# Changes to a minibinder against a YciI family protein

A tyrosine set between two glycines marked the binding site on the target, a YciI family protein from Paenibacillaceae. All structures and outcomes described here were predicted computationally, with no experimental check.

Target sequence: MRFILIIKATCFSEAGVNGKRELAEAMDAFHARLAEHGVLVASERLTPSASGIRISFPAQQAEAVVQPGPFDQARDLIAAFTVIEVSDLEEAVAWAKQMPDPNGYGDGQIELRQLAGYEASVGAAAETAASPDLPVFAAKLKKDAIFFASLSI

Starting binder sequence: MKKISAEKQNEIYRAYYEAMLKDFKIIEKRLKKHGKSEEEIDEVKDAMLKIYEAGAEEYIEELQ

In silico complex, binder last:
Amino acid sequence: MRFILIIKATCFSEAGVNGKRELAEAMDAFHARLAEHGVLVASERLTPSASGIRISFPAQQAEAVVQPGPFDQARDLIAAFTVIEVSDLEEAVAWAKQMPDPNGYGDGQIELRQLAGYEASVGAAAETAASPDLPVFAAKLKKDAIFFASLSI
Amino acid sequence: MKKISAEKQNEIYRAYYEAMLKDFKIIEKRLKKHGKSEEEIDEVKDAMLKIYEAGAEEYIEELQ
């Protein structure tokens, strides 16, 4: 099973200021331990959202909307991620708890999520979505589209 | 209409962080003179980071 450890951004990290050298060393040691145990799949750090772009696809517009950063609510933003491969959720939680506080001085946050197995599901998910009783499913989609259109503001 | 931009918030947090570094350099020299360990000095730095972060947050709240 694969899990992602999503390291939340902080107000200082979004401001582009350096973290503590001791935290960077502790994070490197943690990743080295993951690799030594054969559970590390990937790990990357992101730049602050000031260098990011948000792309939105509003239902009322034909073109996508492009918004340059920085973005609000730093705690909802991603600073880094680590992907691990482990036997179950309990093992994933045990590893996540060993990560150094990503803030380095308290109040850091990690979000642990299971990966859906994109490569394994690409063909199967498309076939499953297309497999249910197609005449009944197609009729339902048309009915739902008419219903949602009638709810337009 | 009083909400400040994410860019302005980042400027404020950066200014408070730089102020913390300047003040910490002075305090670090005094702690070393009094024979404090690296661990004790790091604990003071962590406490200062929390105080200055809260100060920036309070200042931002006053602007909104």

That tyrosine, target Tyr105, lay in a loop against Asp46, Leu49, Lys50 and Glu53 of the binder's second helix. The binder's first helix met target Cys11, Phe12, Glu14, Ala15, Val17 and the Pro70–Asp72 loop. Each trial changed the best binder so far, called the reference, and was compared with it.

## Trial 1: Ser5Thr, Tyr17Asn, Leu49Asp, Glu53Asp

Together, Ser5Thr, Tyr17Asn, Leu49Asp and Glu53Asp greatly impaired predicted binding. No reliable complex emerged. Binder Tyr17 had covered target Phe12 and Val17, while Leu49 and Glu53 had met target Tyr105. Shorter polar side chains probably covered these surfaces poorly, though no single change could be blamed.

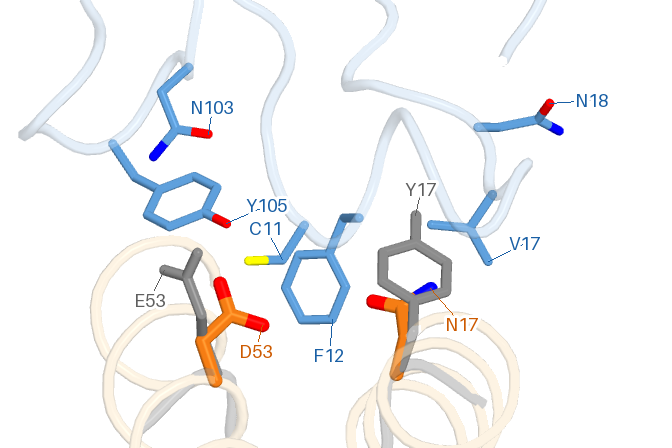
Glu53Asp and Tyr17Asn near target Phe12, Val17 and Tyr105, overlaid on the earlier pose, with old side chains gray, new ones orange and target residues blue. Only one of the repeated predictions is pictured each time, with dashes for its possible hydrogen bonds; the discussion ignores those that don't recur across predictions.

## Trial 2: Asn10Ile, Tyr13Glu, Leu49Gln, Lys50Asn

As a result of Asn10Ile, Tyr13Glu, Leu49Gln and Lys50Asn, predicted affinity fell sharply. The binder's placement became uncertain. Isoleucine could not reproduce Asn10's hydrogen bond to the target Glu14 backbone, and the other changes brought polar groups toward target Phe12 and Tyr105.

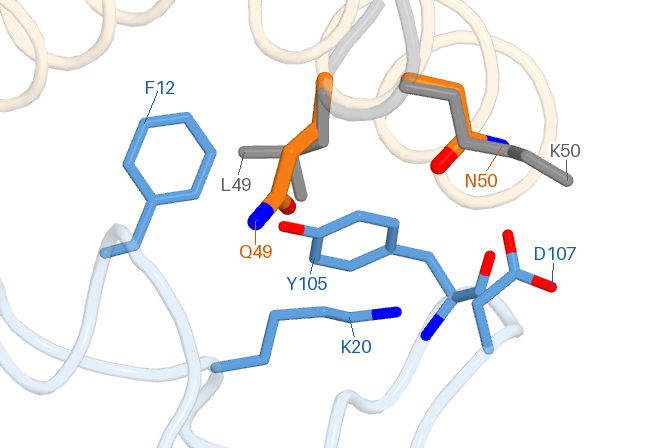
Leu49Gln and Lys50Asn near target Phe12, Lys20 and Tyr105, overlaid on the earlier pose.

## Trial 3: Glu40Ala, Ala47Val, Leu49Pro, Lys50His

With Glu40Ala, Ala47Val, Leu49Pro and Lys50His in place, the binder was predicted to fall far below the reference. No dependable pose was found. Binder positions 40 and 47 had made no lasting contact, whereas 49 and 50 had rested on target Tyr105. Proline may have disrupted the helix there.

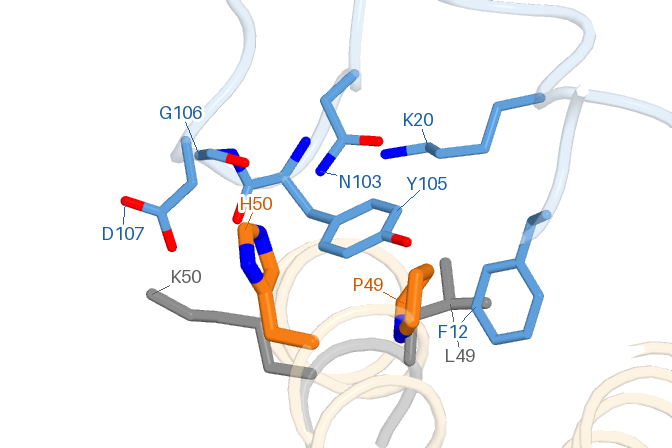
Lys50His and Leu49Pro near target Phe12 and Tyr105, overlaid on the earlier pose.

## Trial 4: Tyr13Ser

Tyr13Ser greatly improved predicted binding and was carried into the new reference. In the binder's first helix, Tyr13 had touched target Cys11 and Phe12; serine retained only Cys11. The pose shifted, and binder Asn10 lost its bond to the target Glu14 backbone. However, binder Glu53 now packed against target Cys11 and formed hydrogen bonds to Thr10 and the Phe12 backbone. The bulky ring had probably kept the second helix from settling into this polar site.

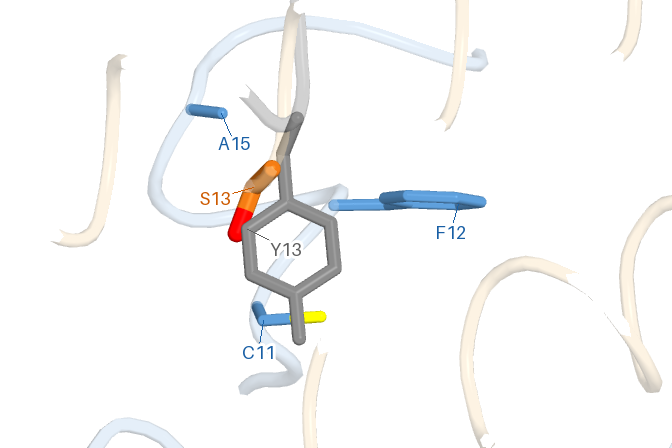
Tyr13Ser beside target Cys11, Phe12 and Ala15.

## Trial 5: Asp46Asn

As a result of Asp46Asn, predicted affinity decreased. Binder residue 46 still leaned on target Tyr105, but its salt bridge with target Lys20 became a hydrogen bond. Binder Glu53 also lost its bonds to target Asn103 and the Phe12 backbone. As the two side chains are similar in size, the negative charge appeared to help hold the second helix.

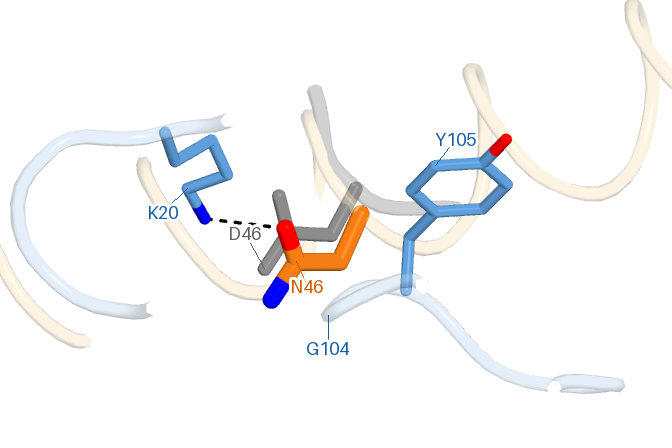
Asp46Asn beside target Lys20 and Tyr105.

## Trial 6: Ser13Tyr, Glu40Phe, Lys50Arg, Gly55Ala

With Ser13Tyr, Glu40Phe, Lys50Arg and Gly55Ala in place, the binder trailed the reference by a large predicted margin. Binder Tyr13 regained target Phe12, Arg50 bonded to the target Tyr105 backbone, and Arg14 packed against target Val17; positions 40 and 55 remained without steady contacts. Binder Glu53 lost the contacts gained in trial 4, consistent with obstruction by the restored ring.

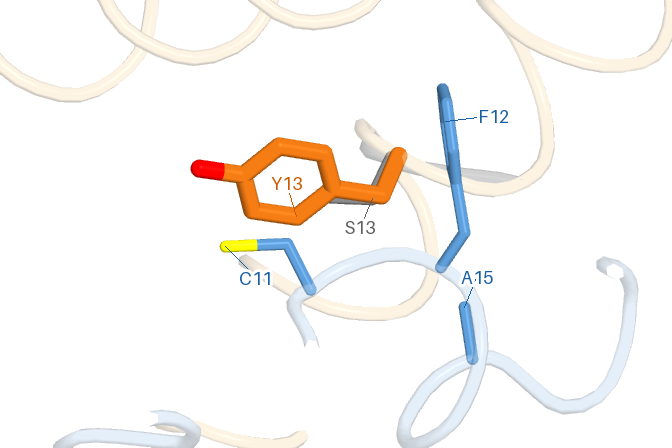
Ser13Tyr beside target Cys11 and Phe12, with the old binder overlaid on the new pose.

## Trial 7: Lys50Trp

Lys50Trp left predicted binding about the same and was not adopted. Binder Lys50 had only grazed the target's Tyr105–Asp107 loop. Tryptophan lay against Gly106 and Asp107 and formed a hydrogen bond with the latter, but these added contacts brought no clear advantage.

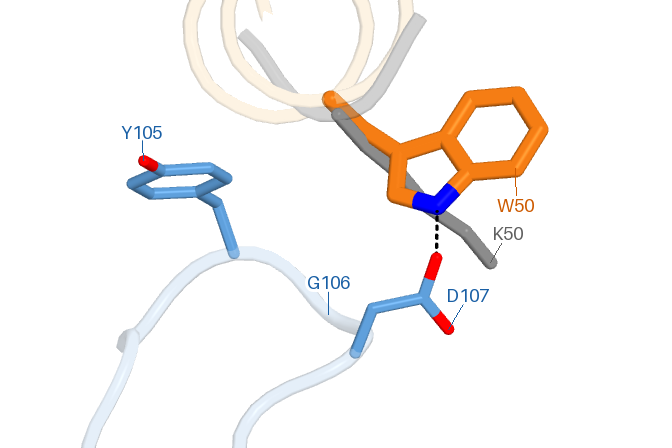
Lys50Trp beside target Tyr105, Gly106 and Asp107.

## Trial 8: Tyr17Leu

As a result of Tyr17Leu, predicted affinity dropped steeply. Like tyrosine, leucine in the binder's first helix touched target Phe12 and Val17, and it also reached Ile153. The contacts alone did not explain the loss. A broad aromatic ring may have fitted this patch better than a branched side chain.

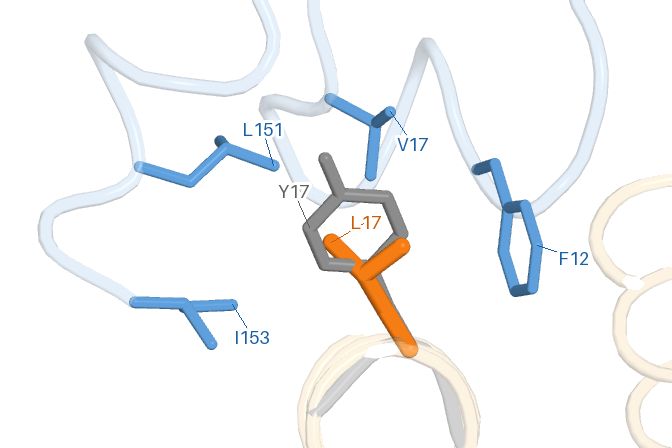
Tyr17Leu near target Phe12, Val17 and Ile153, with the old binder overlaid on the new pose.

## Trial 9: Tyr17Leu, Asp46Ser, Tyr52Pro, Glu53Leu

With Tyr17Leu, Asp46Ser, Tyr52Pro and Glu53Leu in place, the binder was predicted to do far worse than the reference. It had no reliable pose. Tyr17Leu had already been costly alone. The other changes removed the charge facing target Lys20, put proline in the second helix and eliminated the group that bonded to target Thr10, Asn103 and Tyr105.

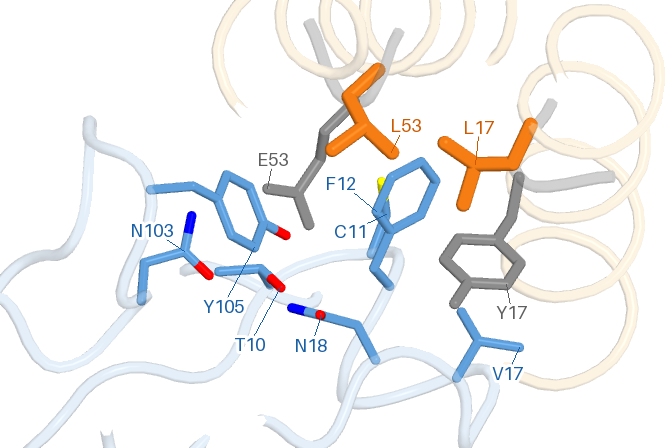
Glu53Leu and Tyr17Leu near target Thr10, Phe12, Val17 and Tyr105, overlaid on the earlier pose.

## Trial 10: Ser13Phe, Arg14Glu, Asp46Leu, Glu53Trp

Ser13Phe, Arg14Glu, Asp46Leu and Glu53Trp severely impaired predicted binding. The complex could not be modelled with confidence. Large rings at binder positions 13 and 53 probably crowded target Cys11 and Phe12, while leucine could not pair with target Lys20. Binder Arg14 had only brushed target Ala15 and Val17.

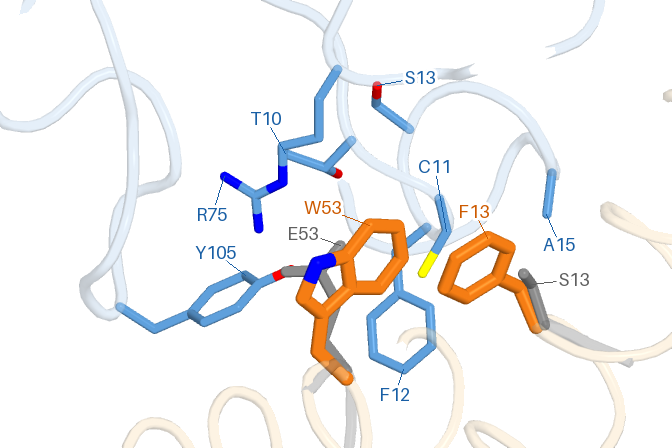
Glu53Trp and Ser13Phe near target Thr10, Cys11 and Phe12, overlaid on the earlier pose.

## Trial 11: Asp46Met, Lys50Tyr, Tyr52Leu, Glu53Trp

As a result of Asp46Met, Lys50Tyr, Tyr52Leu and Glu53Trp, predicted affinity declined greatly. No pose was trustworthy. Binder positions 50 and 52 had made only marginal contact, so the likelier causes were the loss of Asp46's charge near target Lys20 and of Glu53's hydrogen bonds around target Thr10.

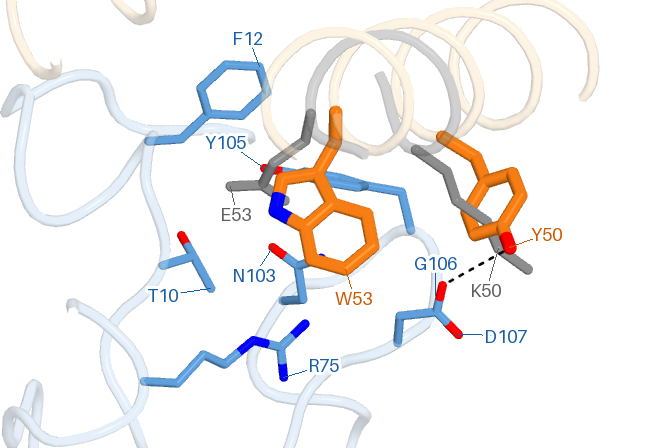
Glu53Trp and Lys50Tyr near target Thr10, Tyr105 and Asp107.

## Trial 12: Ser13Leu, Tyr16Trp, Tyr17Trp, Lys50Val

With Ser13Leu, Tyr16Trp, Tyr17Trp and Lys50Val in place, predicted binding was far poorer than the reference's. The binder's position was unresolved. Binder Ser13 had touched target Cys11, and both tyrosines had rested on target Phe12. Enlarging all three may have overfilled this face of the first helix.

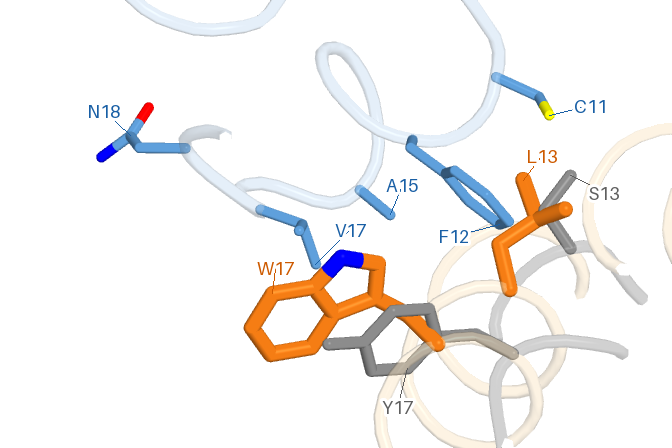
Tyr17Trp and Ser13Leu near target Cys11, Phe12 and Val17.

## Trial 13: Ala6Met, Gln9His, Asn10Trp, Asp46Gln

Ala6Met, Gln9His, Asn10Trp and Asp46Gln greatly weakened predicted binding. No convincing complex resulted. Binder Ala6 had nestled against target Pro70, Phe71 and Asp72, with Gln9 nearby and Asn10 on target Ala15. Larger side chains may not have fitted there, and glutamine also removed the charge facing target Lys20.

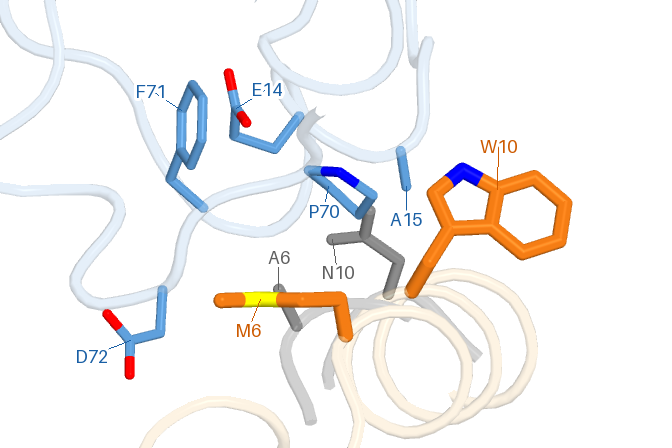
Asn10Trp and Ala6Met near target Ala15, Pro70, Phe71 and Asp72.

## Trial 14: Glu57Ala

As a result of Glu57Ala, predicted affinity fell markedly. This change alone left the binder without a reliable pose. Glu57, in the second helix, had packed against target Cys11 and formed a salt bridge with target Arg75. Alanine has neither the reach nor the charge, which suggested that glutamate anchored this end of the interface.

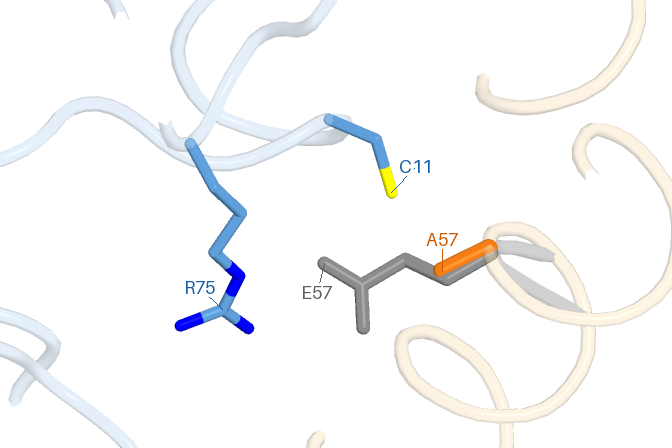
Glu57Ala near target Cys11 and Arg75, overlaid on the earlier pose.

## Trial 15: Asn10Val, Lys45Glu, Lys50Trp, Glu53Gln

With Asn10Val, Lys45Glu, Lys50Trp and Glu53Gln in place, the binder was predicted to outperform the reference, and replaced it. Binder Val10 kept target Ala15 and added Pro70, a suitably nonpolar partner. Position 45, previously without steady contact, formed a salt bridge with target Lys20. Binder Trp50 covered the target's Tyr105–Asp107 loop and bonded to Asp107.

Binder Gln53 kept hydrogen bonds to target Thr10 and Tyr105, but lost those to Asn103 and the Phe12 backbone, along with the Cys11 contact. The gain could not be assigned to one change, although Lys50Trp alone had been neutral.

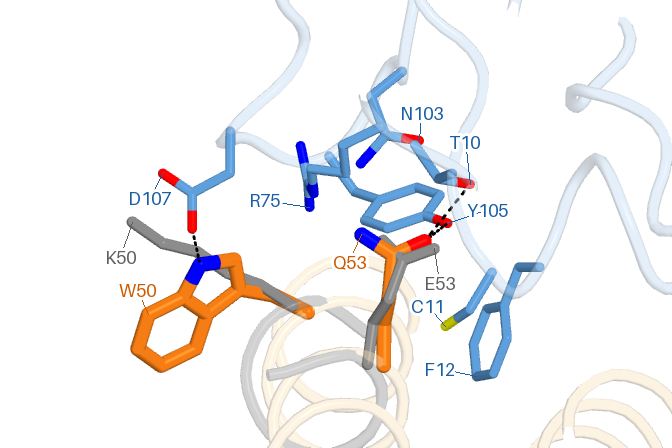
Glu53Gln and Lys50Trp near target Thr10, Phe12, Tyr105 and Asp107.

## Trial 16: Trp50Phe

Trp50Phe scarcely moved predicted binding and was not retained. Phenylalanine still lay on target Gly106 and Asp107, but lost the Tyr105 contact and the hydrogen bond to Asp107, which thus seemed dispensable. Elsewhere, binder Leu49 reached target Phe12, while binder Glu57 approached the like-charged target Asp107.

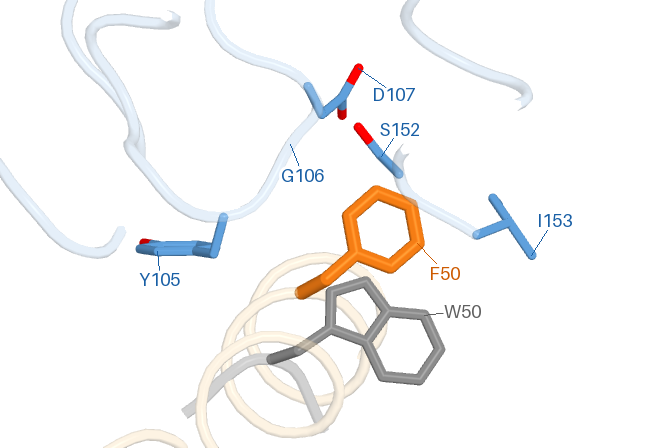
Trp50Phe beside target Tyr105, Gly106 and Asp107.

## Trial 17: Ser13Asp

With Ser13Asp in the binder, predicted affinity decreased greatly. Aspartate still touched target Cys11, but binder Gln53 lost its packing and hydrogen bond with target Thr10 and gained contact with Cys11. A somewhat larger, charged group at position 13 apparently disturbed the neighboring polar site.

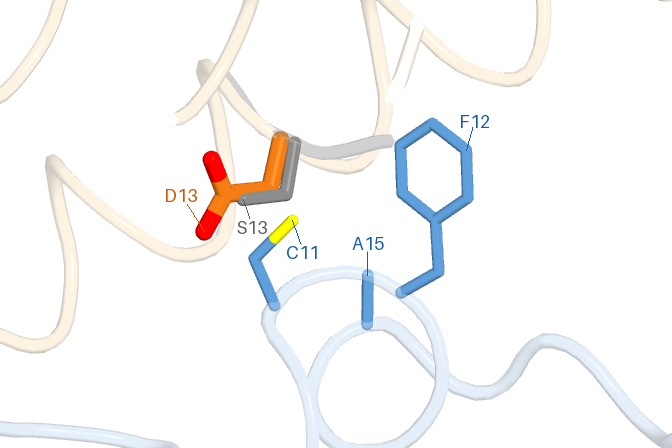
Ser13Asp beside target Cys11, Phe12 and Ala15.

## The final design

The best design came from trial 15 and carried Asn10Val, Tyr13Ser, Lys45Glu, Lys50Trp and Glu53Gln. It was predicted to bind far better than the starting binder, with a confidently modelled interface.

Final binder sequence: MKKISAEKQVEISRAYYEAMLKDFKIIEKRLKKHGKSEEEIDEVEDAMLWIYQAGAEEYIEELQ

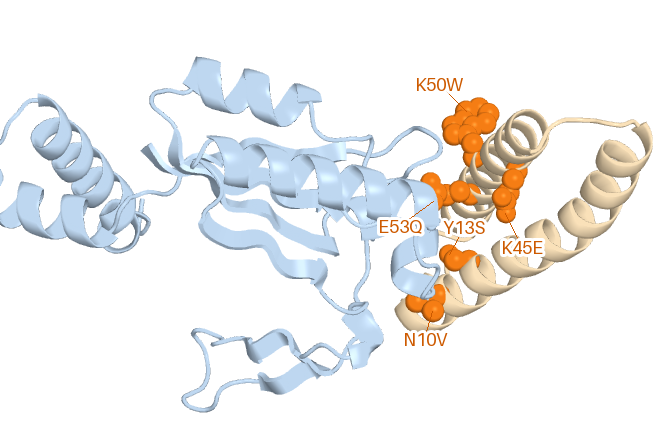
The final complex, with the target pale blue, the binder pale orange and side chains that differ from the start as orange spheres.

## What the target wants from a binder

On the binder's first helix, the predictions favored a small, uncharged serine at position 13 beside target Cys11, and tyrosine over leucine at 17 against target Phe12 and Val17. Binder Ala6, Val10 and Tyr16 completed this face, though none was tested alone.

On the second helix, they favored acidic residues opposite the target's positive charges: Glu57 for Arg75, and Asp46, possibly aided by Glu45, for Lys20. Binder position 53 accommodated glutamate or glutamine, both long and polar enough to bond to target Thr10 and Tyr105. Leu49 supplied nonpolar packing on target Tyr105, while position 50 tolerated lysine, tryptophan or phenylalanine.

The predictions argued most directly against bulk or negative charge at binder position 13, leucine at 17, and removing the acids at 46 or 57. Evidence against helix prolines, polar residues at 49, and shorter or nonpolar residues at 53 came only from combined changes.